A lone histidine sits midway along a short strand in the site examined here, near a second strand that carries two phenylalanines. The target is an SHSP domain-containing protein from unclassified Gemmatimonadota, possibly one domain of a longer chain, and the binder is a 124-residue nanobody. Nothing here is measured in a lab: every structure and every verdict is a computed prediction.

Target sequence: MAHGRPVGFVASPKWKPPTDIYETAGEFVLHMDIAGMRAEDFSVEFADGILTISGERTPRREGKRHYHAMEVQVGPFERRFRVPVPVNPSSIHASYEHGFLEVRLTKIPDRRSGPQSVKVT

Starting nanobody: QVQLVESGGGLVQAGGSLRLSCAASRRTDNIYIMAWFRQAPGKEREFVAKINYVMDTITYGDSVKGRFTISRDNAEYLVYLQMDSLKPEDTAVYYCAASRRINLPPRDGRIDYWGQGTQVTVSS

This is the structural model for those sequences.
């Protein structure tokens, strides 16, 4: 009994948008495929070192359908990602273009790389 | 802890204009969205406008679109609401609001800080 869900009250399955997460020298970057949504259909939150993206992709409601394949995932989603490095929360930037959400956070610079290397004599 | 202070409310005749401003008392918080809401007597609080600083987007409520303009002063963490073509129906207490969420749907109730409000009265 690993899941703890009550019998008879099955929550709707949450789908998991495909996501790339990477760091550069200066940034932590999340790149998520949530095509077919508008910006008002999802939320982004950064708190306690956790980046949370949630929303709902609505199925098309028109008419009855006879599916030959049904692979496009719809419905609610929620993904949470721990940011493993210190970041400047005020530097956060986000864009949603061509169905991709990109979130960038600037890492806190190494304090030894700037003033220390210039001022040590 | 952020304190929001509204100003610029008052009495104005229908068809007139008024400009509200909102200043944050402190700069240190991760405020990503600034917004205006309003509440008329006996009605629910209504979304008016917001600026999302992270996504660089502006959104208006349907009842004010085309008449109100939200803007900000980058240097001062000030947000303004220019209200033109005012109607008696715009009479309400106007609240400045701020959110620490990076993206906020217009009807989302996740507002972290509220101002005390400023009265706007539009007479016939």
């Amino acid at each position: 009994m690993a899941h703890g869900r009550p019998v008879g009250f099955v929550a709707s399955p949450k789908w998991k948008p495909p996501t790339d997460i990477y760091e550069t020298a200066g940034e932590f970057v999340l790149h998520m495929d949530i095509a077919g949504m508008r910006a008002e259909d999802f939320s982004v939150e950064f708190a306690d070192g956790i980046l949370t993206i949630s929303g709902e992709r609505t199925p098309r409601r028109e008419g009855k359908r006879h599916y030959h394949a049904m692979e496009v995932q719809v419905g609610p989603f929620e993904r949470r990602f721990r940011v493993p490095v210190p970041v400047n929360p005020s530097s956060i930037h986000a864009s949603y273009e061509h169905g991709f959400l990109e979130v960038r956070l600037t890492k806190i610079p190494d304090r030894r790389s700037g003033p220390q290397s210039v001022k040590v004599t | 802890q952020v304190q929001l202070v509204e100003s610029g409310g008052g009495l104005v005749q229908a068809g007139g204009s008024l400009r509200l401003s909102c200043a944050a008392s402190r700069r240190t918080d991760n405020i990503y969205i600034m917004a205006w809401f309003r509440q008329a007597p006996g009605k629910e609080r209504e979304f008016v406008a917001k600026i999302n600083y992270v996504m660089d987007t502006i959104t208006y409520g349907d009842s004010v679109k085309g008449r109100f303009t939200i803007s900000r002063d980058n240097a001062e963490y000030l947000v303004y609401l220019q209200m033109d073509s005012l109607k008696p129906e715009d009479t309400a207490v106007y609240y400045c609001a701020a959110s620490r969420r990076i993206n906020l749907p217009p009807r989302d109730g996740r507002i972290d800080y509220w101002g005390q409000g400023t009265q706007v009265t539009v007479s016939s």

Numbering runs sequentially along each chain and follows no antibody scheme. Each round swaps residues in the binder's loops (CDR1 to CDR3) and compares the result with the baseline, the best design so far. The first baseline is the starting nanobody, which cannot be placed on the target with confidence.

## Round 1: Positions 54 and 105

Problem: What does V54I + P105W do, enlarging one side chain in CDR2 and another in CDR3?

Solution: The pair is predicted to be harmful, and the baseline stays. Neither design has a reliable placement, so no contacts explain the result, and neither swap can be singled out.

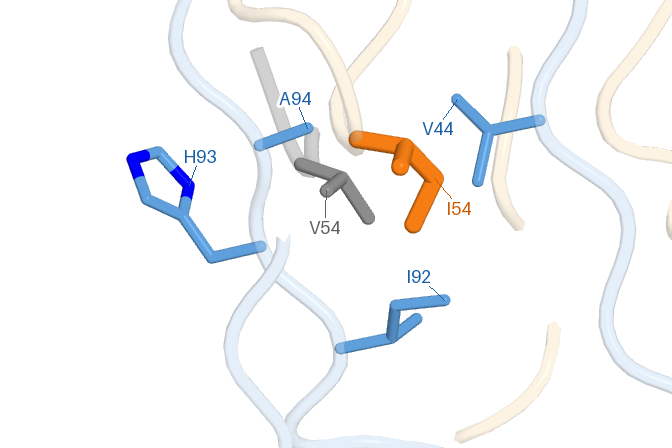
V54I is shown near target Val44, Ile92, His93 and Ala94, with the old side chain gray, the new one orange and target residues blue. The close-ups each come from a single predicted structure, whose polar contacts are dashed; some don't hold up in repeat predictions, and the text doesn't count them.

## Round 2: Position 104

Problem: Does it matter where a CDR3 side chain branches, as in L104I?

Solution: The predicted effect is positive, and L104I joins the baseline. The binder now has a credible placement, although Ile104 only grazes target Phe42 and Ser43. So little contact hardly explains the gain. Isoleucine branches at its beta carbon, next to the backbone, and may favor an extended loop shape that suits the target's strand.

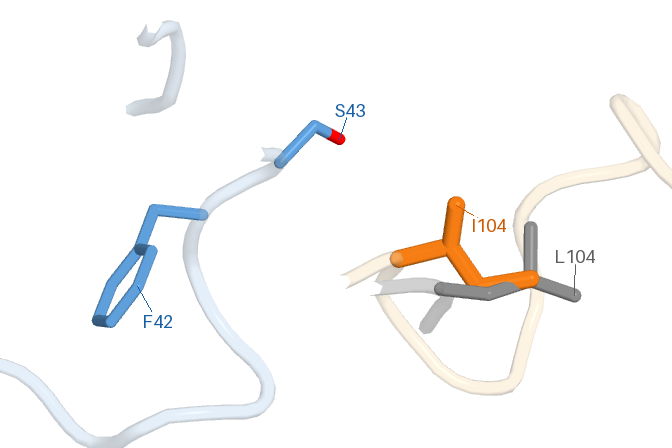
L104I is shown beside target Phe42 and Ser43.

## Round 3: Position 54

Problem: What follows when V54A trims a CDR2 side chain to a methyl group?

Solution: The swap is predicted to be beneficial and is kept. Val54 rests against target Ile92, His93 and Ala94, whereas Ala54 makes a backbone-to-backbone hydrogen bond with target Ala94. Binder Asn103 also gains a backbone hydrogen bond to target Ser43. The smaller side chain probably lets the main chains come close enough to pair.

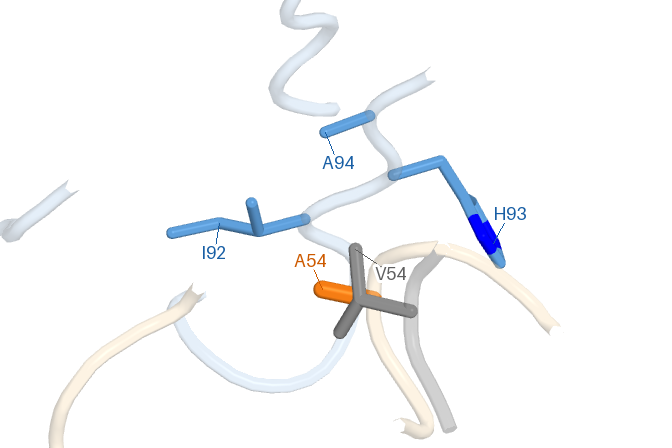
V54A is shown with target Ile92, His93 and Ala94.

## Round 4: Position 105

Problem: How does P105Y, an aromatic ring in place of a CDR3 proline, fare?

Solution: Its predicted effect is negative, so Pro105 stays. Both residues merely brush target Glu40, and a new hydrogen bond from binder Asp56 to target His93 does not rescue the design. The contacts leave the loss unexplained, though proline's restraint on the loop may be worth more than added bulk.

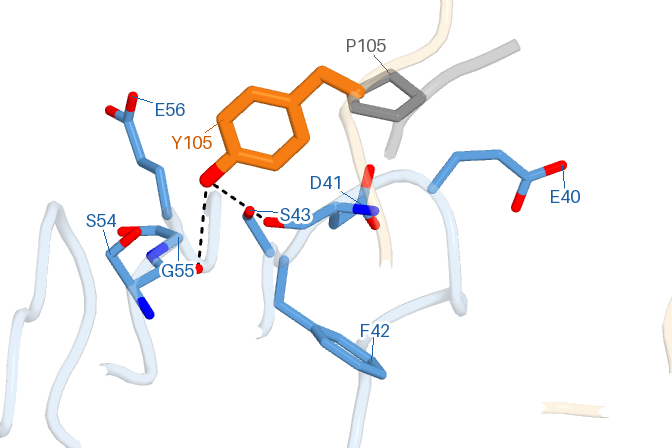
P105Y is shown near target Glu40, Asp41, Phe42 and Ser43.

## Round 5: Positions 54 and 102

Problem: What happens with A54P + I102F, which puts a ring into both CDR2 and CDR3?

Solution: The pair is predicted to be strongly deleterious and is discarded. In the baseline, binder Ala54 pairs its backbone with target Ala94, while binder Ile102 pairs with target Val44 and nestles against Val44 and Ile92. The variant has no dependable placement. Proline lacks the amide hydrogen used in strand pairing, and phenylalanine may crowd its neighbors, but either swap could be responsible.

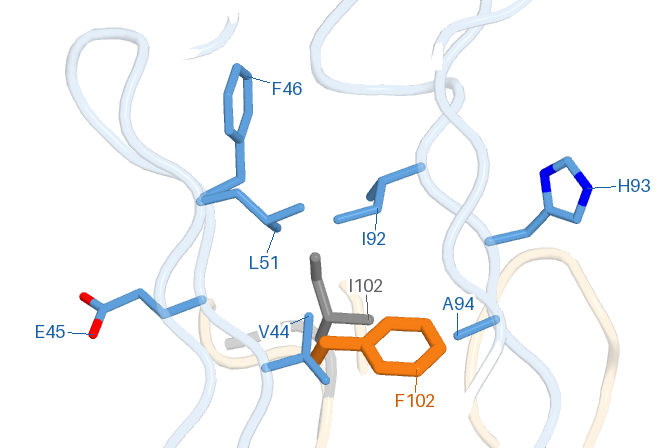
I102F is shown among target Val44, Phe46, Leu51 and Ile92.

## Round 6: Positions 53 and 102

Problem: What comes of Y53L + I102M, with leucine in CDR2 and methionine in CDR3?

Solution: This combination is predicted to be very harmful, leaving the baseline unchanged. Binder Tyr53 only skims target His93, while Ile102 supplies both backbone pairing and hydrophobic contact. After the swaps, the binder's position is uncertain. Losing the compact isoleucine is the likelier cause, since round 5 also removes it, but neither round isolates that change.

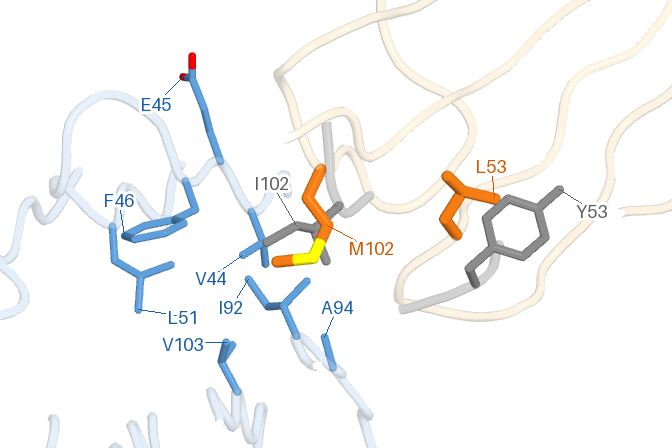
I102M and Y53L are shown with target residues including Val44, Phe46, Ile92 and Ala94.

## Round 7: Position 103

Problem: What is the effect of removing a CDR3 side chain with N103G?

Solution: The predicted effect is negative, and Asn103 remains. Asparagine hydrogen-bonds to the backbone of target Ala39 and Phe42, uses its own backbone to bond with Ser43 and Val44, and leans on Val44. Gly103 keeps only faint contact with target Phe42 and Ser43. Even the main-chain bonds disappear, suggesting that a side chain here helps hold the loop in register.

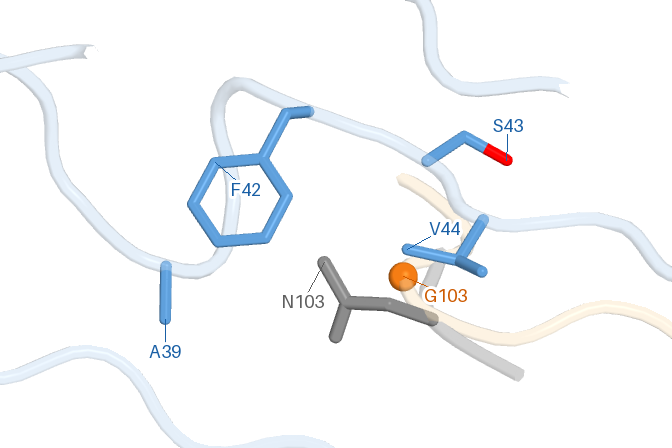
N103G is shown with target Ala39, Phe42, Ser43 and Val44.

## Round 8: Position 55

Problem: How does M55F, an aromatic swap in CDR2, compare with the baseline?

Solution: It is predicted to be neutral, and Met55 is retained. Methionine lies against target Ala94 and Ser95. Phenylalanine keeps both contacts and also reaches target Leu101. There appears to be room for a ring, but the extra contact brings no clear advantage.

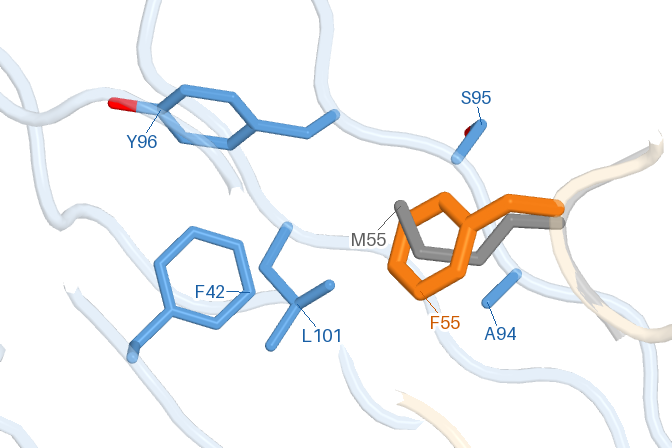
M55F is shown near target Phe42, Ala94, Ser95, Tyr96 and Leu101.

## Round 9: Position 55

Problem: What about M55I, another hydrophobic residue at the same spot?

Solution: Isoleucine is predicted to be highly deleterious and is dropped. Where Met55 sits on target Ala94 and Ser95, the variant yields no trustworthy arrangement. Hydrophobicity alone therefore seems insufficient. Methionine and phenylalanine are both unbranched at the beta carbon, so isoleucine's early branch may obstruct the close approach of CDR2.

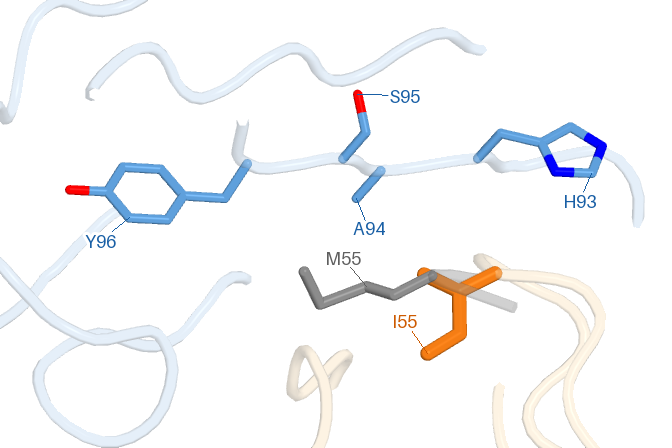
M55I is shown with target His93, Ala94, Ser95 and Tyr96.

## Round 10: Positions 29 and 32

Problem: What does D29P + Y32I do in CDR1?

Solution: The predicted effect is strongly negative, so both original residues stay. Binder Asp29 shares a backbone hydrogen bond with target Ser90. Binder Tyr32 hydrogen-bonds to the backbone of target Pro89 and rests against Pro89 and Ile92. With the swaps, the complex can no longer be modelled confidently. Proline restricts backbone geometry and isoleucine has no hydroxyl to donate a hydrogen bond, so either or both could matter.

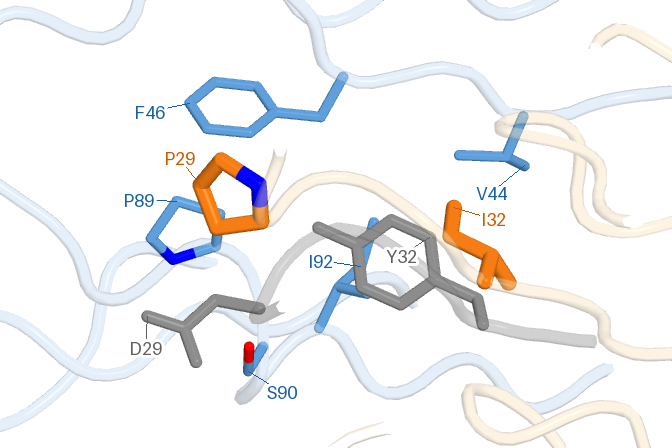
D29P and Y32I are shown near target Pro89, Ser90 and Ile92.

## Round 11: Position 106

Problem: What results from P106Q, which trades a rigid CDR3 residue for a flexible, polar one?

Solution: The swap is predicted to be very helpful and enters the baseline. Pro106 presses against target Glu40, whereas Gln106 makes only light contact with it in this model. No new bond accounts for so large a gain. Removing the proline may relax the loop, and a polar amide may be a better neighbor for the exposed glutamate.

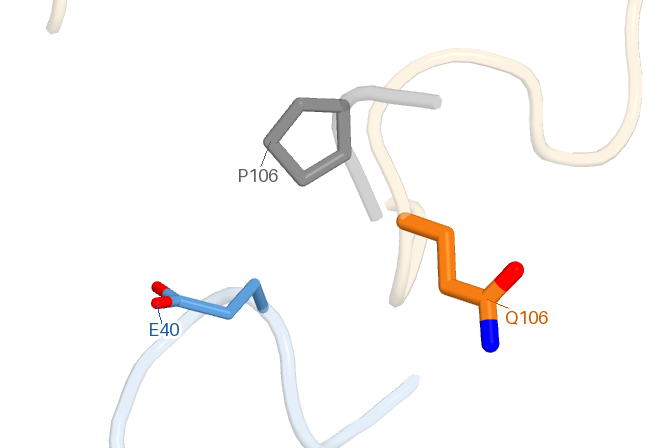
P106Q is shown beside target Glu40.

## Round 12: Position 103

Problem: How does the shorter polar side chain of N103S perform in CDR3?

Solution: It is predicted to be harmful and is not kept. Like asparagine, Ser103 hydrogen-bonds to the backbone of target Ala39 and Phe42, and it pairs with and touches Val44. It even adds contact with Phe42 and a backbone bond to Ser43. However, binder Pro105 loses its contact with target Phe42 and Ser43. The shorter side chain may preserve its own bonds at the cost of shifting the loop nearby.

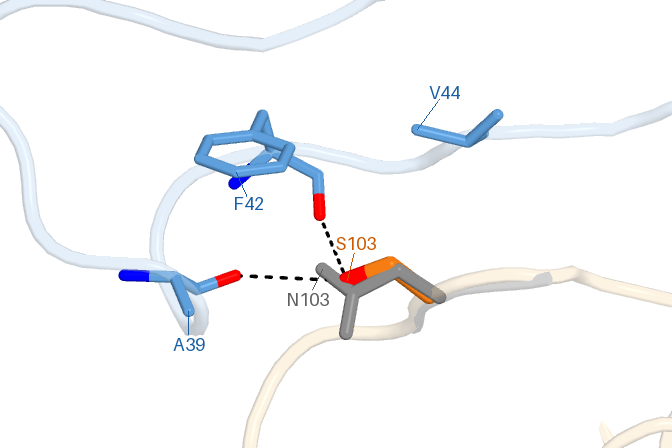
N103S is shown with target Ala39, Phe42 and Val44.

## Round 13: Position 103

Problem: And what if N103Q lengthens that side chain by one carbon?

Solution: The swap is predicted to be harmless, with no clear gain, so the baseline keeps asparagine. Gln103 retains the hydrogen bond to the backbone of target Ala39 and both interactions with Val44. It exchanges the hydrogen bond to target Phe42 for side-chain packing and adds a backbone bond to Ser43. Taken with glycine and serine, this suggests a preference for an amide, with some freedom in length.

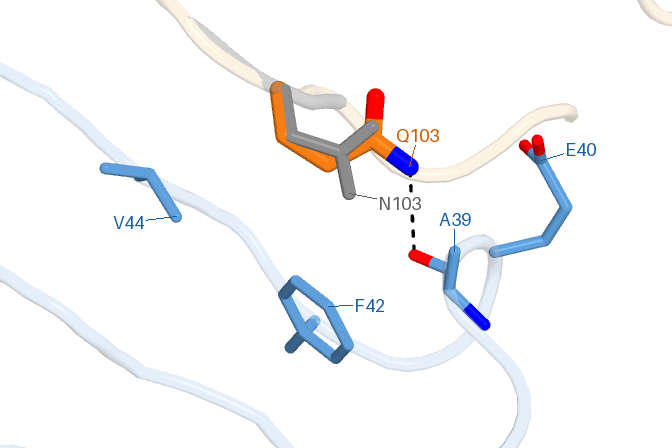
N103Q is shown with target Ala39, Glu40, Phe42 and Val44.

## Round 14: Positions 53 and 101

Problem: What does Y53R + R101G achieve by adding an arginine to CDR2 and removing one from CDR3?

Solution: The pair is predicted to be beneficial, and both swaps are carried forward. Binder Tyr53 has no consistent target contact in the baseline, but Arg53 hydrogen-bonds to the backbone of target Ser90, and binder Asp29 gains contact with that serine. Binder Arg101 gives up a hydrogen bond to target Ser43 and a salt bridge and packing with Glu45, leaving Gly101 just skimming Val44 and Glu45. The new bond may outweigh these losses, or glycine may ease the loop's fit. The credit cannot be divided.

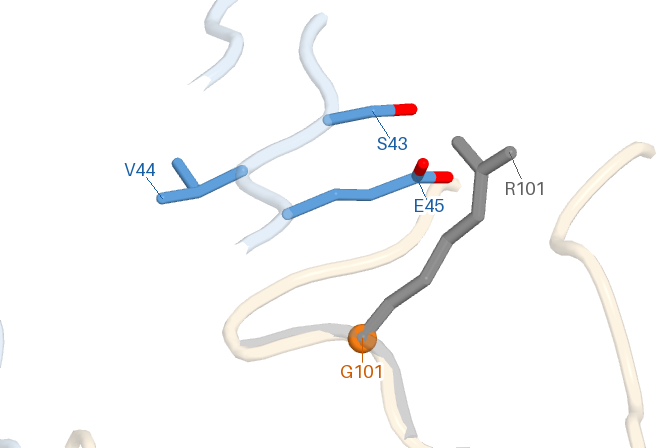
R101G is shown near target Ser43, Val44 and Glu45.

## Round 15: Position 104

Problem: How does I104M, an unbranched side chain in CDR3, fare?

Solution: The predicted effect is negative, and Ile104 stays. Isoleucine lightly touches target Phe42 and Ser43, and methionine adds only a glancing contact with Ala39. These contacts say little about the loss. Both leucine and methionine fare worse here, which fits the idea that beta branching shapes the loop.

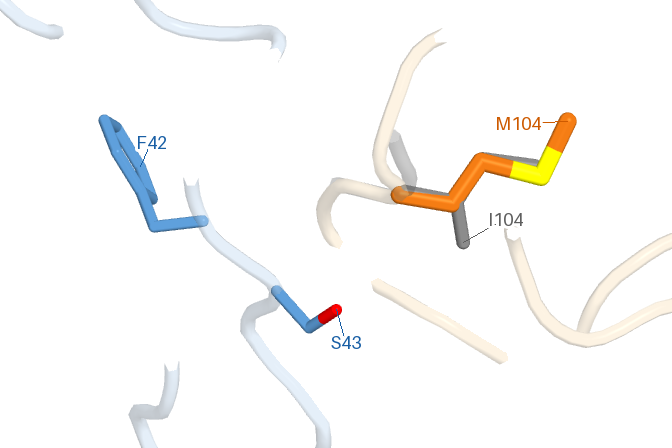
I104M is shown beside target Phe42 and Ser43.

## The resulting design

The best design is the baseline from round 14, carrying Y53R + A54 in CDR2, which with its CDR3 changes makes Y53R + V54A + R101G + L104I + P106Q. It is predicted to be far better than the start and has a confidently modelled interface.

Final nanobody: QVQLVESGGGLVQAGGSLRLSCAASRRTDNIYIMAWFRQAPGKEREFVAKINRAMDTITYGDSVKGRFTISRDNAEYLVYLQMDSLKPEDTAVYYCAASRGINIPQRDGRIDYWGQGTQVTVSS

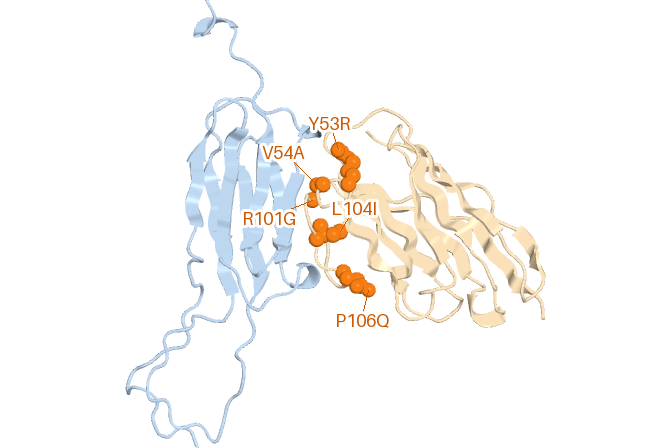
The whole final complex shows the target in pale blue, the binder in pale orange and the side chains that differ from the start as orange spheres.

## What this target wants

The predictions favor a binder that pairs its backbone with two target strands. Along the first, binder positions 102 and 103 both hydrogen-bond with target Val44. Ile102 covers target Val44 and Ile92, though its role is never tested alone, and position 103 prefers an amide that can reach the backbone around target Ala39. Beta-branched Ile104, rigid Pro105 against target Phe42 and Ser43, and polar Gln106 beside target Glu40 complete this stretch. Binder Arg110 forms a salt bridge with target Glu45.

Along the second strand, the predictions favor a small residue at binder position 54 to pair with target Ala94, and methionine or phenylalanine at 55 over target Ala94 and Ser95. Nearby, binder Tyr32 and Arg53 hydrogen-bond to the backbone of target Pro89 and Ser90, respectively, and binder Asp29 rests on that serine. Arg53 is supported only together with Gly101.

In the binder, the predictions argue against glycine or serine at 103, leucine or methionine at 104, tyrosine at 105, proline at 106, valine at 54 and isoleucine at 55. They also urge caution in replacing Ile102, Asp29 or Tyr32. Throughout, they appear to reward backbone fit more than additional side-chain contact.